User: The target is ribosomal protein S25e from Thermoprotei, a small protein rich in lysine and arginine. How does a minibinder grip a surface that mixes such flexible, charged side chains with aromatic and greasy ones?

Target: MSRRREKGESVELPPDVPRELFEKLRRDVGKGALRALTPYSLAQEYGIKISTAKKLLREAARHGLLELYSGGRRTPIYLARKK

Starting binder: SLKEAIDSVPYKEVVANGGLSDKAIDSLADGVVAEFPGHSKADIAAELAEFPADEAARMVKDIAERTGGELSEQEVFKYIIQAYIDSIIS

Modelled complex:
């Protein structure tokens, strides 16, 4: 039984988060192509289900690529972090 | 389409009137029921009539500032409407 490293960020995605899509999101955010996202806009952009888009955005926020805006209710808006 | 309806909602008019216009509500509700089957147009319209315009205006200013002005207020407002609609249909 192998033990996961606490700092193994780049290799640790939930099984329901497609690695290919996560890496695409990382690239698009990193090059400045996506400054703000909602589940709806990401789903439209990538041609995926809103449920998948929600999971991707949550993981991107957990990895520090995006920041969930928390200043309002019922507004899951994710902002690209400035370097 | 829903995307076109969202993109067409004028931020400044919504703030000035304190809510979505009847025309905007009708267009948005049409778009929602067309894209997301299983929802009543009347129920969606009633939810849109409760759109929190004052809170949205504060969020637009805050987000536009945080993004260094890279997004216009109208562009930020578009994302706020998208998020609100997602909460309605979820």
């Amino acid at each position: 039984m192998s033990r996961r490293r606490e700092k193994g960020e780049s290799v640790e995605l939930p099984p329901d988060v497609p690695r290919e899509l996560f890496e695409k999101l990382r690239r698009d955010v990193g090059k400045g192509a996506l400054r703000a996202l909602t589940p709806y806009s990401l789903a439209q952009e990538y041609g995926i289900k809103i449920s998948t888009a929600k999971k991707l955005l949550r993981e991107a926020a957990r990895h520090g690529l995006l920041e969930l805006y928390s200043g309002g209710r019922r507004t899951p808006i994710y902002l690209a972090r400035k370097k | 389409s829903l995307k076109e309806a969202i993109d067409s909602v004028p931020y400044k008019e919504v703030v000035a009137n304190g809510g979505l216009s009847d025309k905007a509500i009708d267009s948005l509700a049409d778009g929602v029921v067309a894209e997301f089957p299983g929802h009543s147009k009347a129920d969606i319209a009633a939810e849109l009539a409760e759109f929190p315009a004052d809170e949205a205006a504060r969020m637009v200013k805050d987000i536009a500032e945080r993004t260094g002005g890279e997004l216009s207020e109208q562009e930020v407002f578009k994302y706020i409407i998208q998020a609100y609609i997602d909460s309605i249909i979820s």

Advisor: It has to pair charges and polar groups while covering nonpolar surface. All structures and outcomes here are computed, and none is measured.

User: Start with aspartate in place of the binder's Glu70 and tryptophan in place of Tyr79.

Advisor: A large predicted loss against the start, our first reference. Glu70, in a loop, forms a salt bridge with target Arg35, and Tyr79, in helix 6, rests on target Ala36 and Thr38. The new design has no reliable placement, so shorter reach and added bulk both remain suspects.

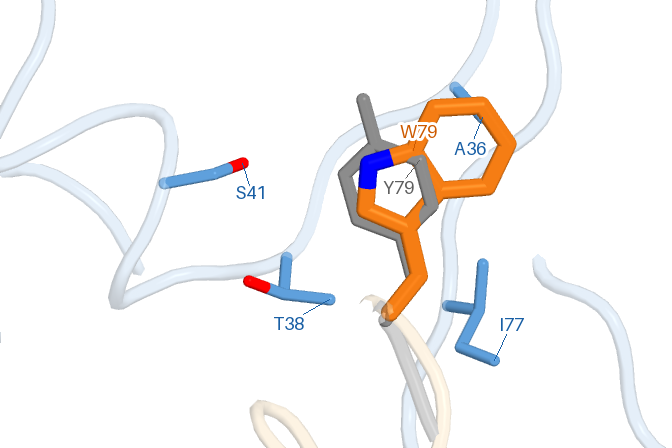
Tryptophan in place of Tyr79 near target Ala36 and Thr38, with the old side chain gray, the new orange and target residues blue. These views use one predicted model apiece and draw its polar contacts as dashes; the description keeps to bonds found in a majority of the models.

User: What about tyrosine in place of Gln82, in helix 6?

Advisor: It scores below the reference. Tyrosine still lies against target Thr38 and Tyr40 and adds Ser41, but glutamine's hydrogen bond to Thr38 disappears, as does a salt bridge from binder Asp86 to target Lys54. Extra contact apparently cannot repay those bonds.

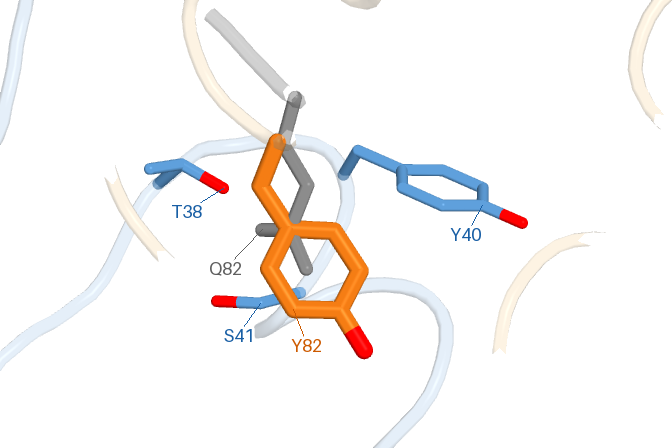
Tyrosine in place of Gln82, beside target Thr38, Tyr40 and Ser41.

User: And methionine in place of Asp86, one turn along?

Advisor: The modelled interaction gets stronger, and this becomes the reference. Methionine trades the Lys54 salt bridge for packing against target Tyr40 and Ile50, while binder Ser87 and Ser90 lose hydrogen bonds. Covering that nonpolar patch is probably worth more than polar pairings that compete with water.

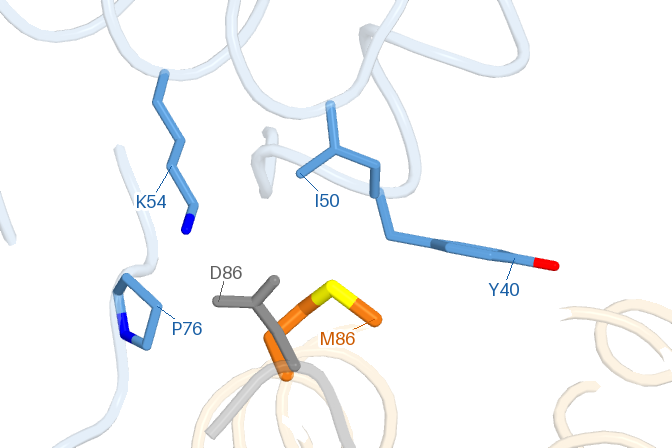
Methionine in place of Asp86, with target Tyr40, Ile50 and Lys54.

User: Within helix 6, alanine in place of Val76, glutamate in place of Gln82 and methionine in place of Ser87?

Advisor: Together they underperform in silico. Position 76 has no lasting target contact either way, and glutamate keeps glutamine's contacts. Ser87 leans on target Arg74, whereas methionine only grazes Thr75. No single replacement can be blamed.

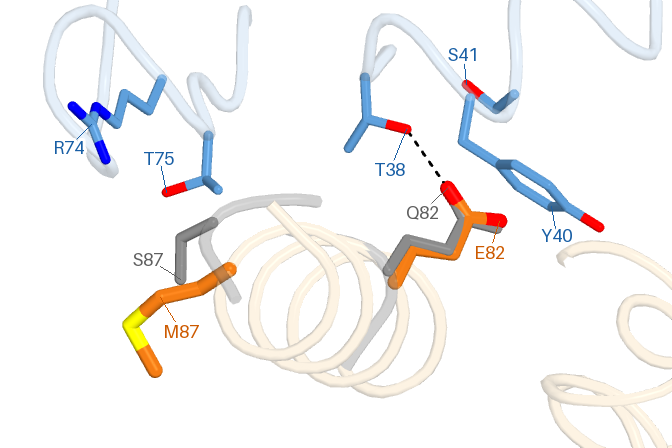
Glutamate in place of Gln82 and methionine in place of Ser87, with target Thr38, Tyr40, Arg74 and Thr75.

User: Glutamine in place of Ile63, in helix 5?

Advisor: That brings a large predicted loss, with no dependable model of the complex. Isoleucine sits on the target's strand residues Tyr69 and Leu79, a greasy surface that probably suits an amide poorly.

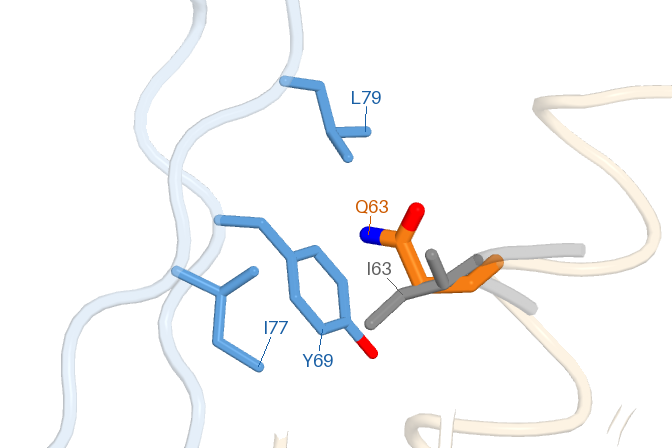
Glutamine in place of Ile63, near target Tyr69, Ile77 and Leu79.

User: Try isoleucine in place of Lys3, tryptophan in place of Glu35 and leucine in place of Tyr79.

Advisor: This scores far below the reference. In helix 1, isoleucine settles against target Tyr40 and Gln44, but in helix 3, tryptophan forfeits glutamate's hydrogen bonds to both. Leucine keeps the contacts with target Ala36 and Thr38. The missing bonds may matter, though packing elsewhere also loosens.

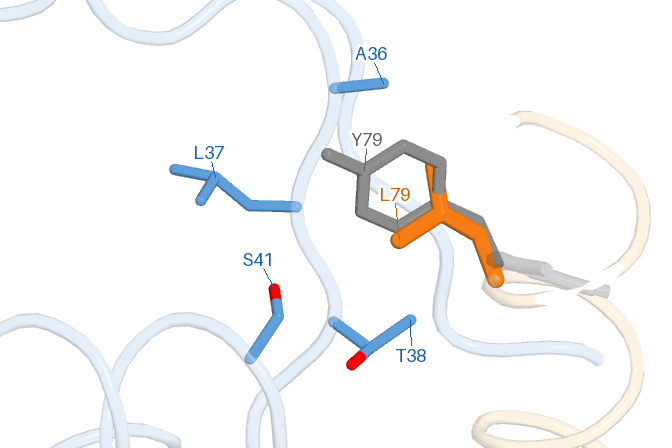
Leucine in place of Tyr79, beside target Ala36 and Thr38.

User: Alanine in place of Asp62, with lysine in place of Gln82?

Advisor: The modelled interaction gets much weaker, and the binder's position becomes uncertain. Asp62, in helix 5, hydrogen-bonds to target Tyr69, as Gln82 does to Thr38, so two polar anchors change at once.

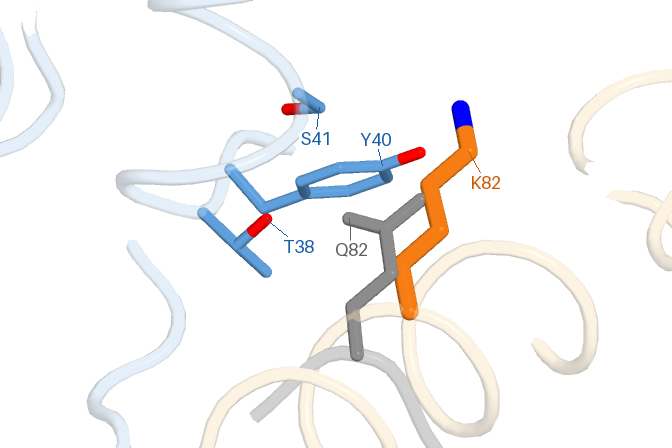
Lysine in place of Gln82, near target Thr38 and Tyr40.

User: Asparagine in place of Met59 and leucine in place of Gln82?

Advisor: Another large predicted loss, without a trustworthy pose. Met59, in helix 5, covers target Tyr69, Gly72 and Thr75, and leucine's side chain cannot hydrogen-bond to Thr38. Their effects cannot be separated.

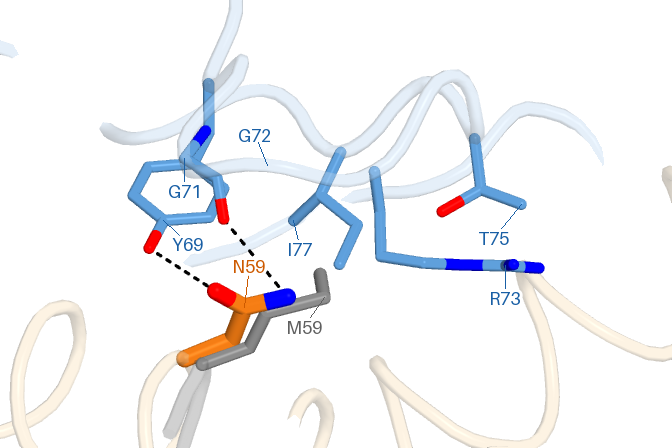
Asparagine in place of Met59, near target Tyr69, Gly72 and Thr75.

User: Histidine in place of Ser87?

Advisor: It scores about level, so the reference stays. Serine touches target Arg74, while histidine finds no steady partner, suggesting that this contact contributes little.

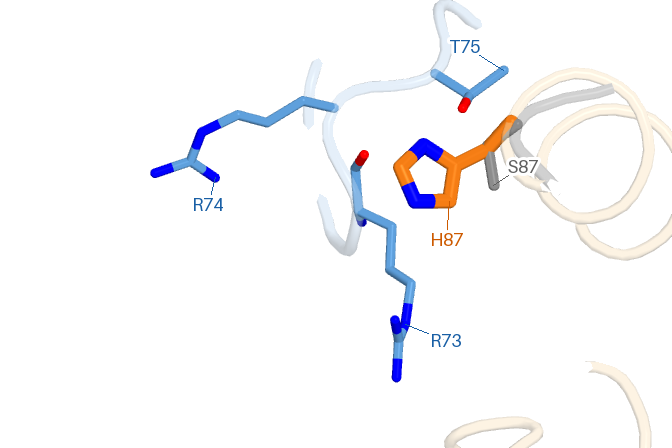
Histidine in place of Ser87, by target Arg73, Arg74 and Thr75.

User: Methionine in place of Phe36, aspartate in place of Met59 and asparagine in place of Glu70?

Advisor: A predicted gain, and all three carry into the new reference. Asp59 hydrogen-bonds to target Tyr69 and forms a salt bridge with Arg74. In the loops, Met36 keeps the contact with target Tyr40, and Asn70 touches Arg35 without the old salt bridge. Acid meeting an arginine-rich loop is a plausible cause, but this design does not isolate it.

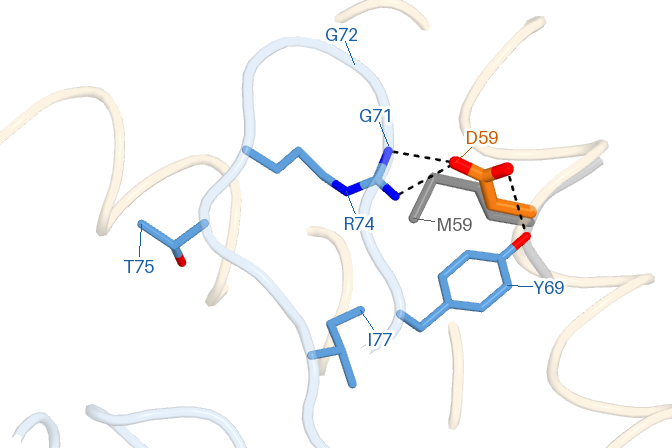
Aspartate in place of Met59, with target Tyr69 and Arg74.

User: Then glycine in place of Asp59?

Advisor: The design falls far below the reference. Glycine hardly reaches target Tyr69 and loses both the hydrogen bond and the Arg74 salt bridge. The side chain evidently matters, although glycine may also destabilize the helix.

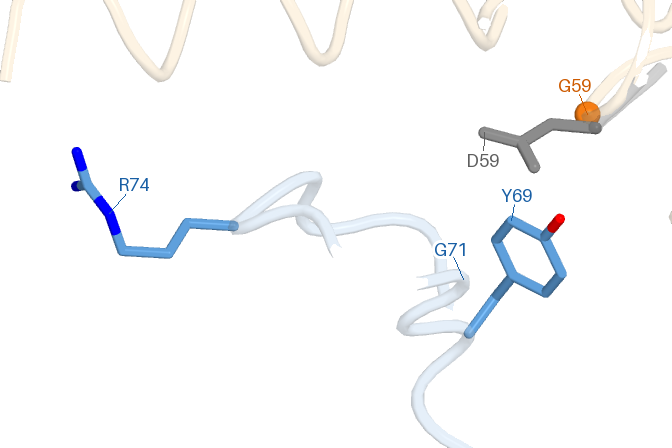
Glycine in place of Asp59, near target Tyr69, Gly71 and Arg74.

User: Leucine in place of Ile6 and valine in place of Tyr84?

Advisor: They underperform badly in silico. Leucine, in helix 1, still meets target Tyr40. Tyr84, in helix 6, lies against target Arg73 and Arg74, but valine reaches only Arg74. Aromatic rings pair well with arginine, so losing this one may contribute.

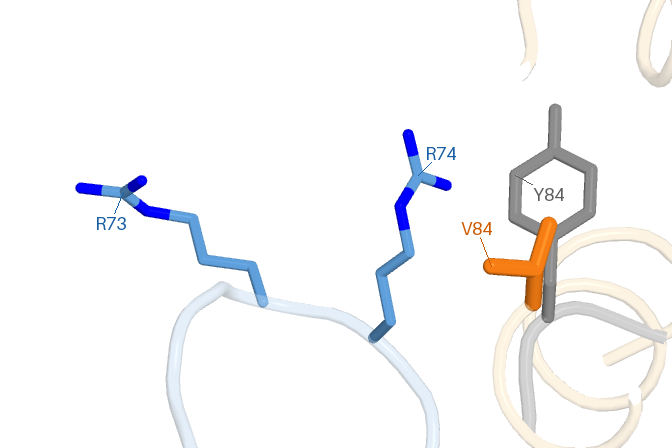
Valine in place of Tyr84, beside target Arg73 and Arg74.

User: Lysine in place of Glu50, leucine in place of Glu55 and arginine in place of Tyr84?

Advisor: The modelled interaction weakens. Glu50, in helix 4, and Glu55, in helix 5, lose hydrogen bonds to target Arg73 and the Gly72 backbone, respectively. Leucine does touch Arg73, but neither new basic residue holds a contact, and Asp59 loses its salt bridge. Making the binder more positive probably suits this loop poorly.

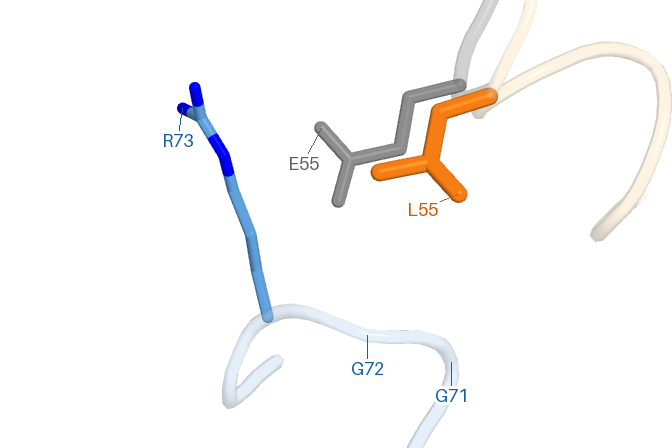
Leucine in place of Glu55, by target Gly71, Gly72 and Arg73.

User: Arginine in place of Leu2 and leucine in place of Ile63?

Advisor: The result is a large predicted loss. Leu2, in helix 1, rests on target Tyr40, which arginine merely brushes, and binder Ile6 and Met36 also leave that ring. Leu63 retains isoleucine's partners, so uncovering Tyr40 is the likelier explanation, though unproven.

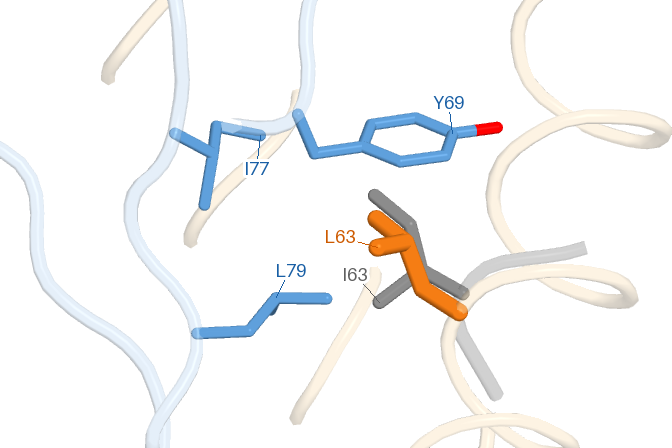
Leucine in place of Ile63, with target Tyr69, Ile77 and Leu79.

User: Glutamate in place of both Lys3 and Gln82?

Advisor: This scores below the reference. Both positions keep their contacts around target Thr38 and Tyr40, and only binder Ile6 slips off Tyr40, so the contacts explain little.

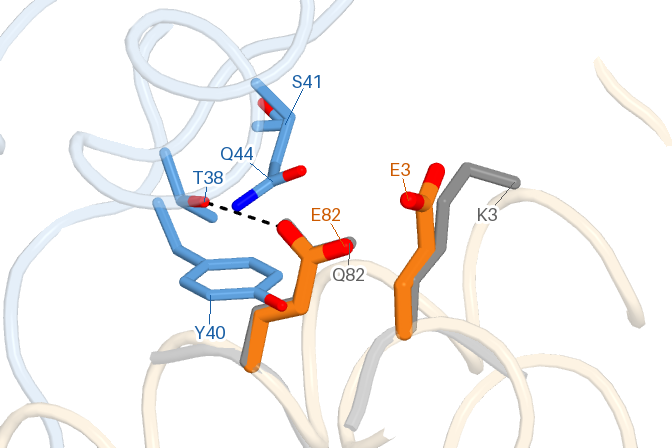
Glutamate in place of Gln82 and Lys3, near target Thr38, Tyr40 and Gln44.

User: Alanine in place of Asp62 and glutamine in place of Ser90?

Advisor: The pair gives a predicted loss. Alanine touches target Tyr69 but cannot hydrogen-bond to it, while the binder's terminal residue only skims Lys54 either way. The missing bond is a reasonable suspect, though binder Tyr84 also leaves target Arg73.

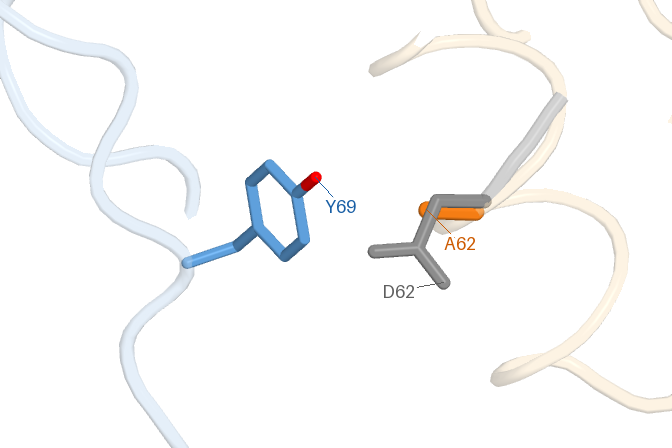
Alanine in place of Asp62, beside target Tyr69.

User: Phenylalanine in place of Met36 and leucine in place of Tyr79?

Advisor: This outperforms the reference in silico and succeeds it. The restored Phe36 meets target Ile50 instead of Tyr40. Binder Leu79 keeps target Ala36 and Thr38, while giving up Ile77 and a hydrogen bond to the Ala36 backbone. The contacts do not explain the gain, but leucine's earlier poor showing may have come from its companion replacements.

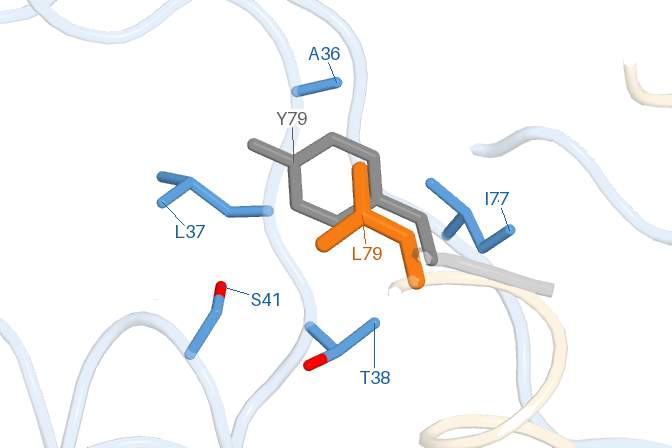
Leucine in place of Tyr79, with target Ala36, Thr38 and Ile77.

User: Aspartate in place of Glu50?

Advisor: The predicted interaction is essentially unchanged, and the reference stands. Glutamate now scarcely touches target Arg73, while aspartate makes a salt bridge and a backbone hydrogen bond with it. Perhaps the pair is too exposed to add much.

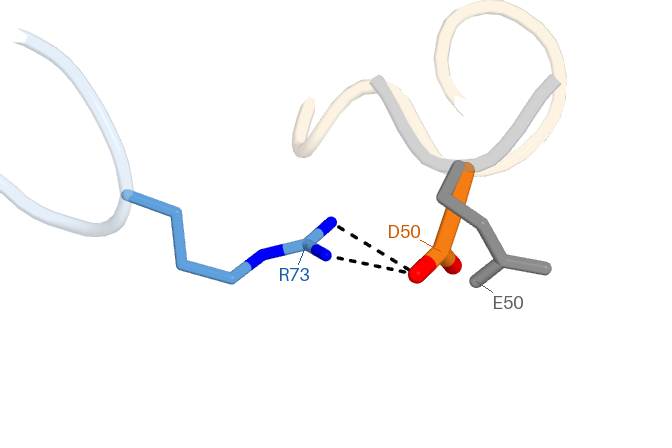
Aspartate in place of Glu50, beside target Arg73.

User: Tyrosine in place of Arg66, serine in place of Thr67 and phenylalanine in place of Gln82?

Advisor: That scores far lower, with no convincing pose. In helix 5, Arg66 lies across target Tyr69 and Leu79 and has a backbone hydrogen bond with target Lys82, while Thr67 makes only glancing contacts. Phenylalanine cannot keep glutamine's bond to target Thr38. The blame remains unassigned.

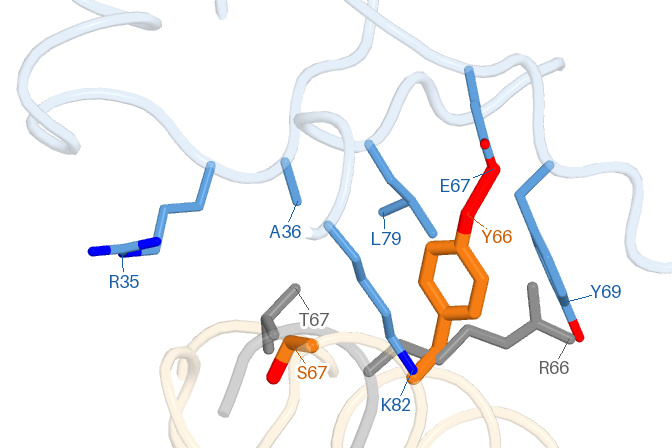
Tyrosine in place of Arg66 and serine in place of Thr67, near target Arg35, Tyr69, Leu79 and Lys82.

User: Which design comes out best?

Advisor: The one with Asp59, Asn70, Leu79 and Met86, and with Phe36 restored. It scores far above the start, with a confidently modelled interface.

Final binder: SLKEAIDSVPYKEVVANGGLSDKAIDSLADGVVAEFPGHSKADIAAELAEFPADEAARDVKDIAERTGGNLSEQEVFKLIIQAYIMSIIS

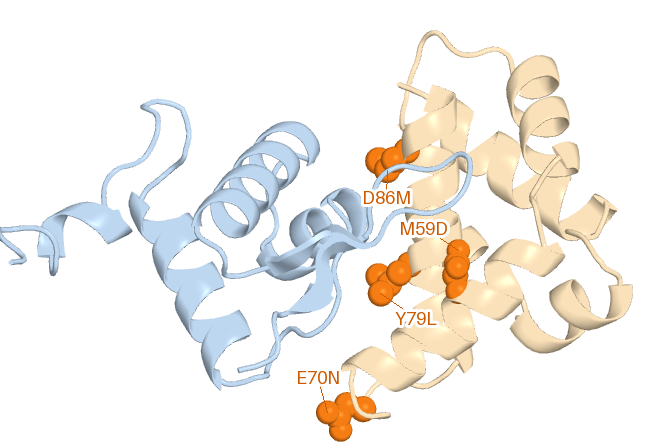
The final complex, with the target pale blue, the binder pale orange and side chains that differ from the start as orange spheres.

User: So what does this target want?

Advisor: The predictions favor nonpolar cover for target Tyr40 and Ile50, from binder Leu2, Phe36 and especially Met86, with Glu35 hydrogen-bonding to Tyr40. At target Thr38 they favor Gln82 for its hydrogen bond, with Leu79 packed alongside. Target Tyr69 suits hydrophobic Ile63 and the long Arg66, together with hydrogen bonds from Asp59 and Asp62. The loop bearing target Arg73 and Arg74 suits acids such as Glu55 and Asp59, plus the ring of Tyr84.

They disfavor glutamine at binder position 63, glycine at 59 and, less certainly, extra positive charge facing that loop. Keep Gln82, since every design that replaces it scores lower, though most also carry other replacements.